User: The target is a DUF6631 family protein from Enterobacteriaceae: MMAEKNDDLTALISERDITINGESIVIHEYNFRDTLKYHREILCIVNKLTDVLMDKSEISTDEIKSIIADHYDIVVTLVAGSVNKSVEWVNGINGQDAVDLFDWWWVVNSPFFITAVKRQEIYRDIRRKKAADKKGQMPD

The starting binder is a nanobody, numbered sequentially along its chain: EVQLVESGGGVVQPGGSLRLSCVASRIFVALHNFAWYRQTPGNQRDWLATILWFGSKYYADSVKGRFTVSRDNAKNTVYLQMNSLRPEDTALYYCRDFTLGYWGQGTLVTVSS

Predicted structure:
Amino acid sequence: MMAEKNDDLTALISERDITINGESIVIHEYNFRDTLKYHREILCIVNKLTDVLMDKSEISTDEIKSIIADHYDIVVTLVAGSVNKSVEWVNGINGQDAVDLFDWWWVVNSPFFITAVKRQEIYRDIRRKKAADKKGQMPD
Amino acid sequence: EVQLVESGGGVVQPGGSLRLSCVASRIFVALHNFAWYRQTPGNQRDWLATILWFGSKYYADSVKGRFTVSRDNAKNTVYLQMNSLRPEDTALYYCRDFTLGYWGQGTLVTVSS
């Protein structure tokens, strides 16, 4: 019973059909081609999130908004790709529709970004250990 | 490991109010999407309310106008404010991290005269 219908909201999200500005649109998870096409944009966001999150126990709403503001063009490009629309279409969405668009984009794609950030944290820790080992070796 | 810990449940009379809290560890509430559910014995968990990372909020018809979902990112906590409580609101209440699929253990709310 629980496994079959344990999340009514998940069922609504998995349809990926949302109304924005009176238009029905589909938000899709990035597939492999998207990850190649948007490689540099994804890497930028993953690195910035990793910078802010690594070695922290909390993050404020203002810090999240600052990340988005500082990288707005990249975020808009990624949102446009997820909904198969132009950057101009995304920039033309205002008010609650814009909040809904960015919210549903993150619902669909946040597991991808969160996983990528965790991988980047591991990579940076490996590099820290290599740098520490090299610095600690003394020639005699 | 990620943990969600609900609190604030208890016994309250009809018409009363409670605020439930869901404290998260090892994830940032600011980056995740959360929902509240409730369950009575022998039944499926019923969805009640959702709060998305950028601010969108949604409510089931049965609680709309009475319940309010919110969060405090600095405290890494999600809230459910429950007003005008009724005996049929008696249930075990769960929060869920909808982004990665984690559930809390639940907090019991009993509404009785």

Where does it sit?

Advisor: Mostly against helices. Its CDR1 meets target L53, I64, W106 and the K56 to I59 loop. CDR2 covers target I68 and the helical stretch from V99 to V107, including acidic D100 and D103, while CDR3 reaches target L9 and I13. All structures and outcomes here are predicted, not measured. Each candidate is compared with the template, the best design so far.

User: Tell me whether the candidate with F54I and F98K gains or loses affinity.

Advisor: It loses a great deal of predicted affinity, and no reliable pose emerges. In the template, binder F54 in CDR2 nestles among target I68, V99, F102 and D103, and binder F98 in CDR3 touches target L9 and I13. Isoleucine may fit poorly, or lysine's charge may be unwelcome on a greasy patch; the pair cannot be separated.

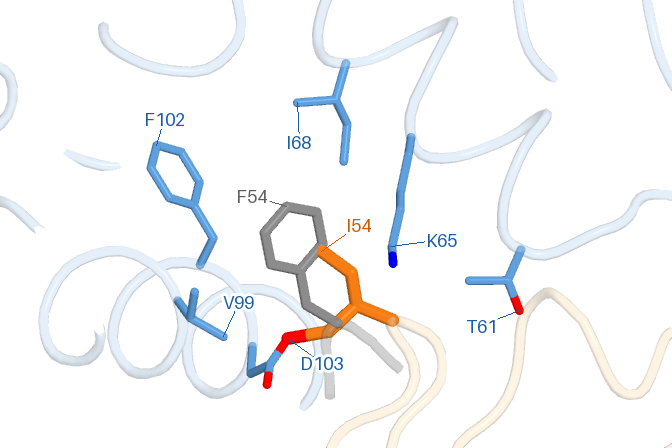
F54I near target I68, V99, F102 and D103, with the old side chain gray, the new one orange and target residues blue. In every panel, a dashed line is a polar contact in that particular model; a bond that most other predictions lack is treated as absent in the text.

User: Is Y58R with T99L going to bind worse?

Advisor: Yes, the prediction is worse. Binder Y58 in CDR2 lies against target W104 and hydrogen-bonds to it, whereas arginine only grazes W104 and D7. In CDR3, L99 meets target P111 and I114 more fully than threonine does. Weaker contact with W104 may outweigh that gain.

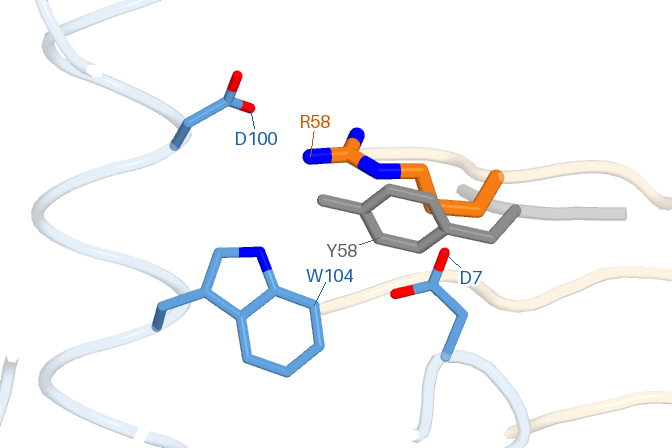
Y58R with target D7, D100 and W104.

User: Is binding enhanced by N33P with G55R?

Advisor: No, predicted binding is essentially unaltered, so the template stays. Proline in CDR1 settles against target W106 and V107, which asparagine only brushes. In CDR2, R55 loses glycine's backbone hydrogen bond to target D103 and makes only glancing contact. A gain and a loss may cancel.

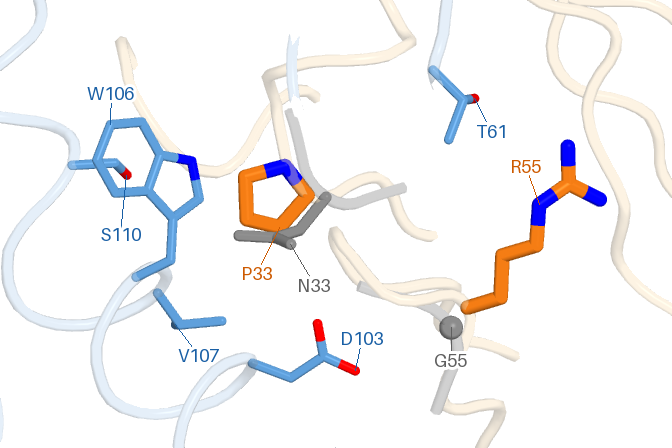
N33P and G55R with target T61, D103, W106, V107 and S110.

User: Does W53M gain or lose affinity?

Advisor: It gains predicted affinity and becomes the template. Binder W53 in CDR2 touches target I64, I68, W105 and W106. Of these, methionine retains only W106, along with the backbone hydrogen bond to target D103, while binder L31 picks up target I114. The contacts alone don't explain the gain; perhaps a slimmer, flexible side chain seats more comfortably.

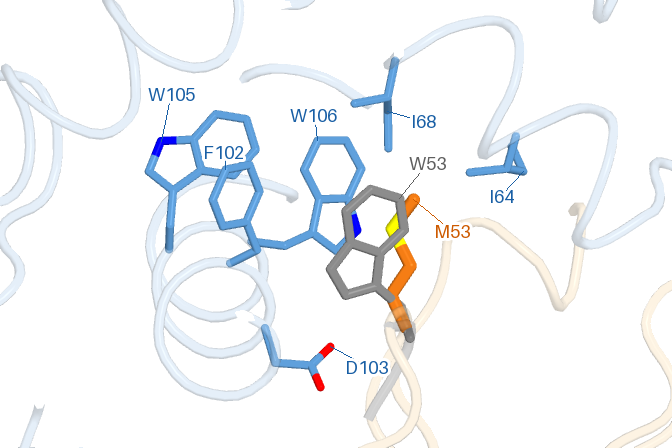
W53M with target I64, I68, D103, W105 and W106.

User: Will F28H bind worse?

Advisor: No, about equally in the prediction, and it isn't kept. Binder F28 in CDR1 spans target L53 and the K56 to I59 loop. Histidine holds just L53 and I59, while framework Y37 and W47 gain contacts with target T10 and L9. The hydrophobic neighbors may be the ring's important partners, or the framework may compensate.

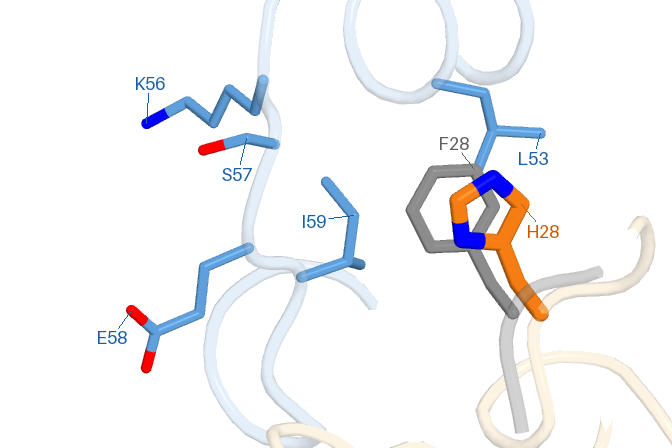
F28H beside target L53 and K56 to I59.

User: Do A30V and F54K enhance binding?

Advisor: No, predicted binding is greatly diminished, with no dependable pose. Binder A30 in CDR1 touches target I59, and valine could crowd it. Lysine puts a charge where binder F54 meets target I68 and F102, which seems costly even with D103 nearby. Neither mutation is isolated.

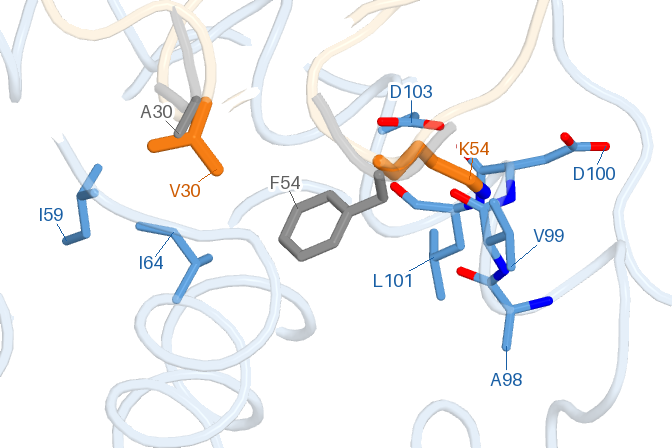
F54K and A30V laid onto the earlier design's pose, with target I59, I64, V99, D100 and D103.

User: Tell me whether F28Y with T99Q gains or loses affinity.

Advisor: It is predicted to lose heavily. Binder Y28 keeps target L53 and I59 but leaves K56, S57 and E58. Binder Q99 maintains threonine's contact with target S110, adds a hydrogen bond to it and reaches I114, which binder L100 releases. Histidine at 28 gives up the same contacts harmlessly, so they don't account for this drop.

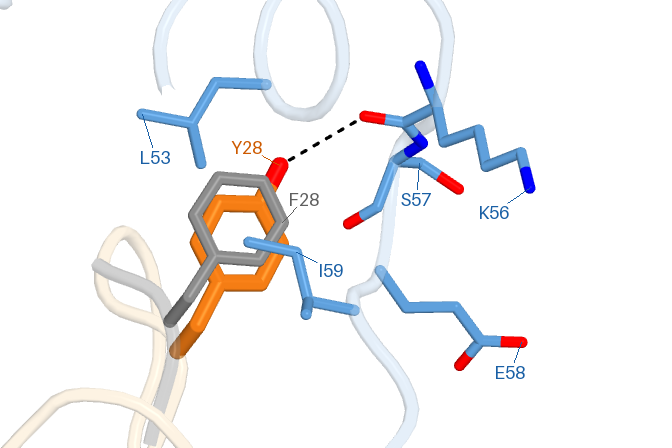
F28Y beside target L53 and K56 to I59.

User: Is L31F with L52V going to bind worse?

Advisor: Yes, worse by prediction. In CDR1, phenylalanine trades leucine's contacts with target L53 and I114 for L49 and I59, keeping I64 and the backbone hydrogen bond to W106. In CDR2, the shorter valine still meets target D103 and V107 but misses W104. Both remain hydrophobic, so shape is the likely problem, at either position.

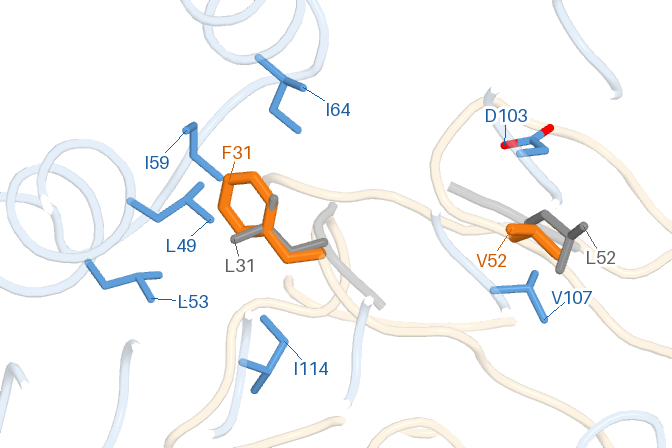
L31F and L52V with target L49, L53, I59, I64, D103 and V107.

User: Is binding enhanced by L52M with G55V?

Advisor: No, it is predicted to be diminished. Binder M52 touches target D103, W104 and V107 just as leucine does, and V55 preserves the backbone hydrogen bond to D103. The contacts offer no explanation, though valine might strain a CDR2 turn that suits glycine.

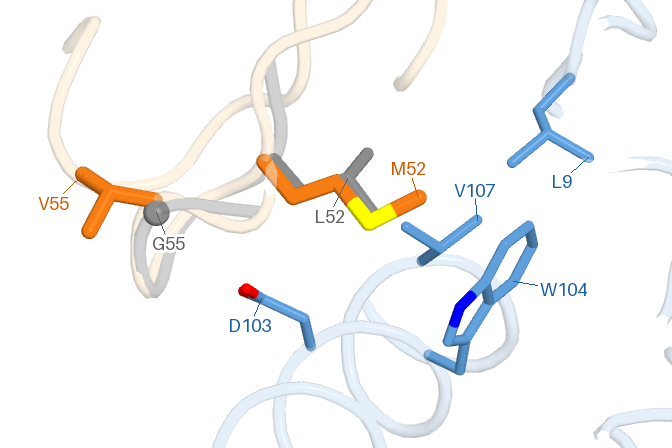
L52M and G55V with target D103, W104 and V107.

User: Does Y58L gain or lose affinity?

Advisor: Neither; predicted affinity is about unchanged, and the template stays. Leucine gives up tyrosine's hydrogen bond to target W104 but still rests against it. Together with the arginine candidate, this suggests that nonpolar contact matters more here than the hydrogen bond.

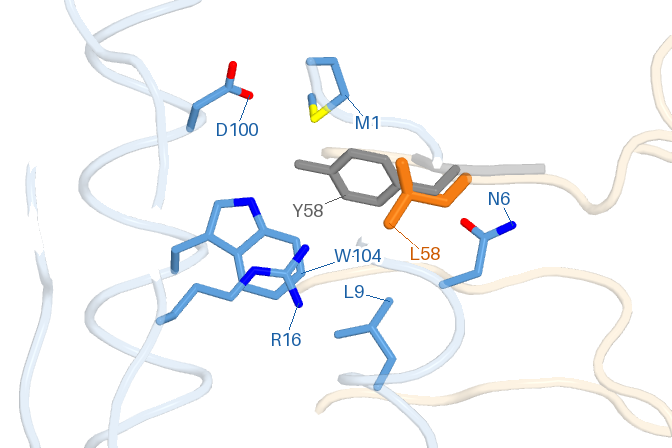
Y58L with target L9, D100 and W104.

User: Will F54E bind worse?

Advisor: Yes, far worse in the prediction, which finds no trustworthy pose. Glutamate replaces the ring lying against target I68, F102 and D103. This mutation stands alone, so the loss belongs to binder position 54, probably because it buries a negative charge among hydrophobic residues and beside an aspartate.

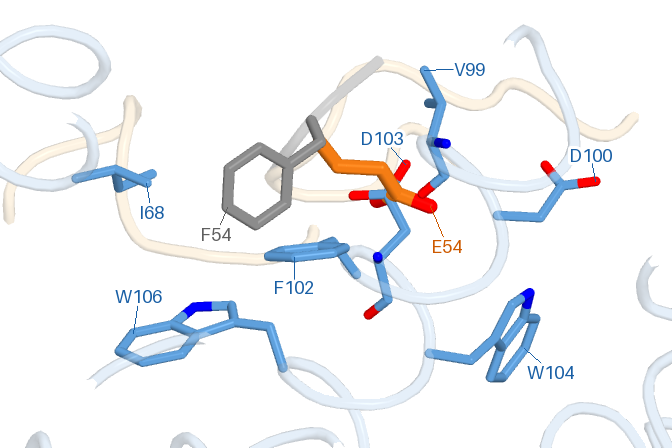
F54E laid onto the earlier design's pose, with target I68, D100, F102 and D103.

User: Do L52I and S56L enhance binding?

Advisor: No, computed binding is diminished. Binder I52 keeps leucine's partners. Binder S56 in CDR2 hydrogen-bonds through its side chain to target D100 and D103; leucine touches both but retains only the backbone bond to D103. Binder M53 also loses its backbone bond to D103. Covering carboxylates with a nonpolar group is a plausible cost, though isoleucine may contribute.

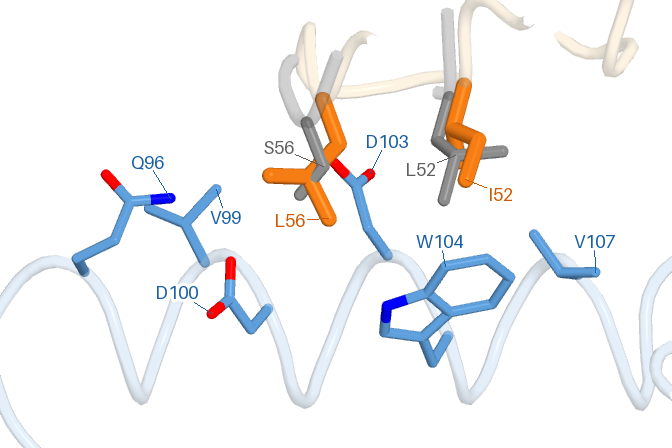
S56L and L52I with target D100, D103, W104 and V107.

User: Tell me whether N33P with S56R gains or loses affinity.

Advisor: It gains predicted affinity, and both mutations join M53 in the template. Binder R56 exchanges serine's hydrogen bonds for a salt bridge with target D100, and P33 firms up a faint contact with target V107. Binder G55 loses its bond to D103, but binder M53 reaches target I64, F54 reaches K65, and R26 forms a backbone hydrogen bond with K118. Charge pairing is an appealing explanation, although proline may share the credit.

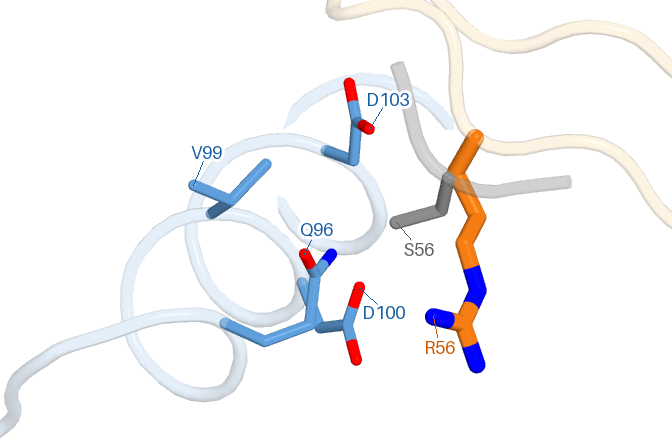
S56R with target Q96, V99, D100 and D103.

User: Is F54L going to bind worse?

Advisor: No, it is expected to bind about equally, so phenylalanine stays. Leucine loses target I68 and F102 but keeps K65, V99 and the backbone hydrogen bond to D103. Framework bonds shift, with binder R71 replacing N73 at target T61. A ring therefore seems optional at 54. The earlier isoleucine loss could reflect branching next to the backbone, or the accompanying F98K.

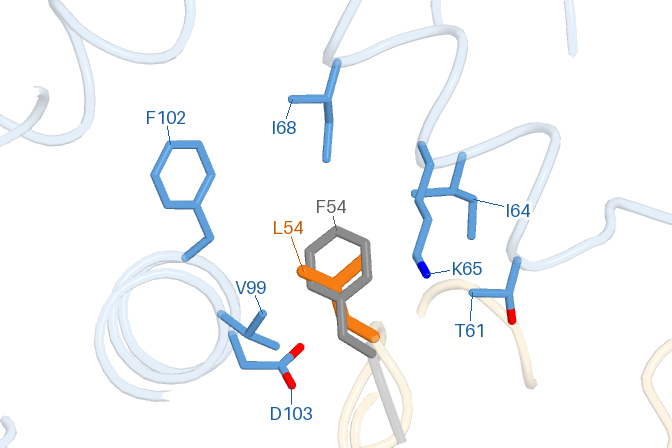
F54L with target K65, I68, V99, F102 and D103.

User: Is binding enhanced by L100F?

Advisor: No, the prediction shows it diminished. Leucine and phenylalanine at this CDR3 position both touch target I114. With the ring, however, binder L31 and T99 lose I114 as H32 gains it, and binder R26 loses its bond to K118. The extra bulk probably displaces its neighbors.

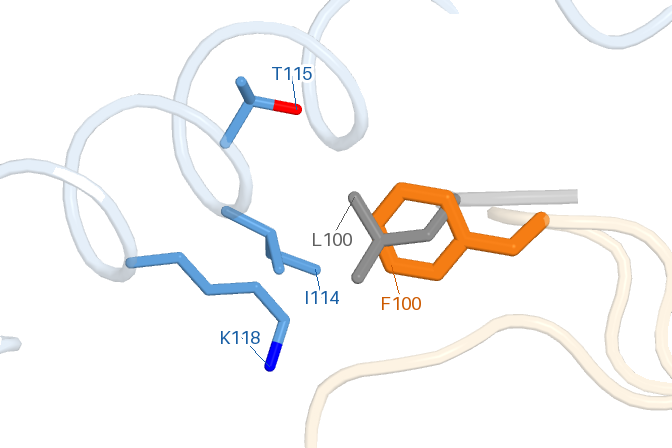
L100F with target I114, T115 and K118.

User: Which design is best overall?

Advisor: The one carrying N33P, W53M and S56R, which has a confidently modelled interface and is predicted to bind far better than the start: EVQLVESGGGVVQPGGSLRLSCVASRIFVALHPFAWYRQTPGNQRDWLATILMFGRKYYADSVKGRFTVSRDNAKNTVYLQMNSLRPEDTALYYCRDFTLGYWGQGTLVTVSS

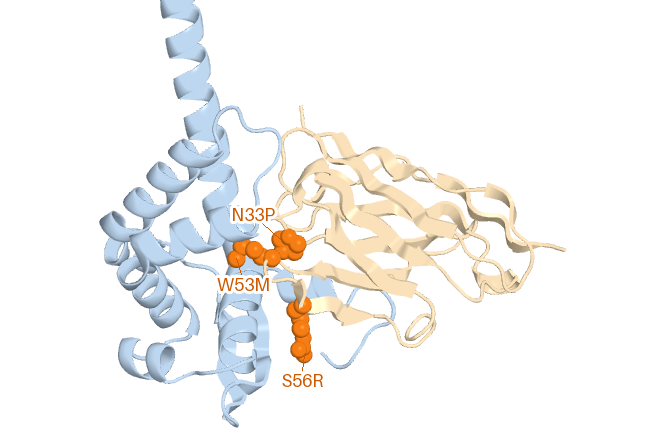
The final complex, target pale blue and binder pale orange, with side chains that differ from the start as orange spheres.

User: What does this target want from a binder?

Advisor: The predictions favor a hydrophobic CDR2 core with a polar edge. Binder 54 needs phenylalanine or leucine near target V99 and D103, and methionine beats tryptophan at 53, against W106; both positions hydrogen-bond to D103 through the backbone. Arginine at 56 pairs with target D100, favored together with proline at 33 against V107. Tyrosine or leucine at 58 covers target W104.

Around that core, the best design keeps L31 against target L53 and I64, L52 against W104 and V107, F98 against L9 and I13, and L100 against I114. Position 28 accepts phenylalanine or histidine beside target L53 and I59.

The predictions argue against charge at 54, glutamate most clearly, and against phenylalanine at 100. With less certainty, because the mutations come in pairs, they also disfavor leucine at 56, arginine at 58, replacing L31 or L52, and combining F28Y with T99Q.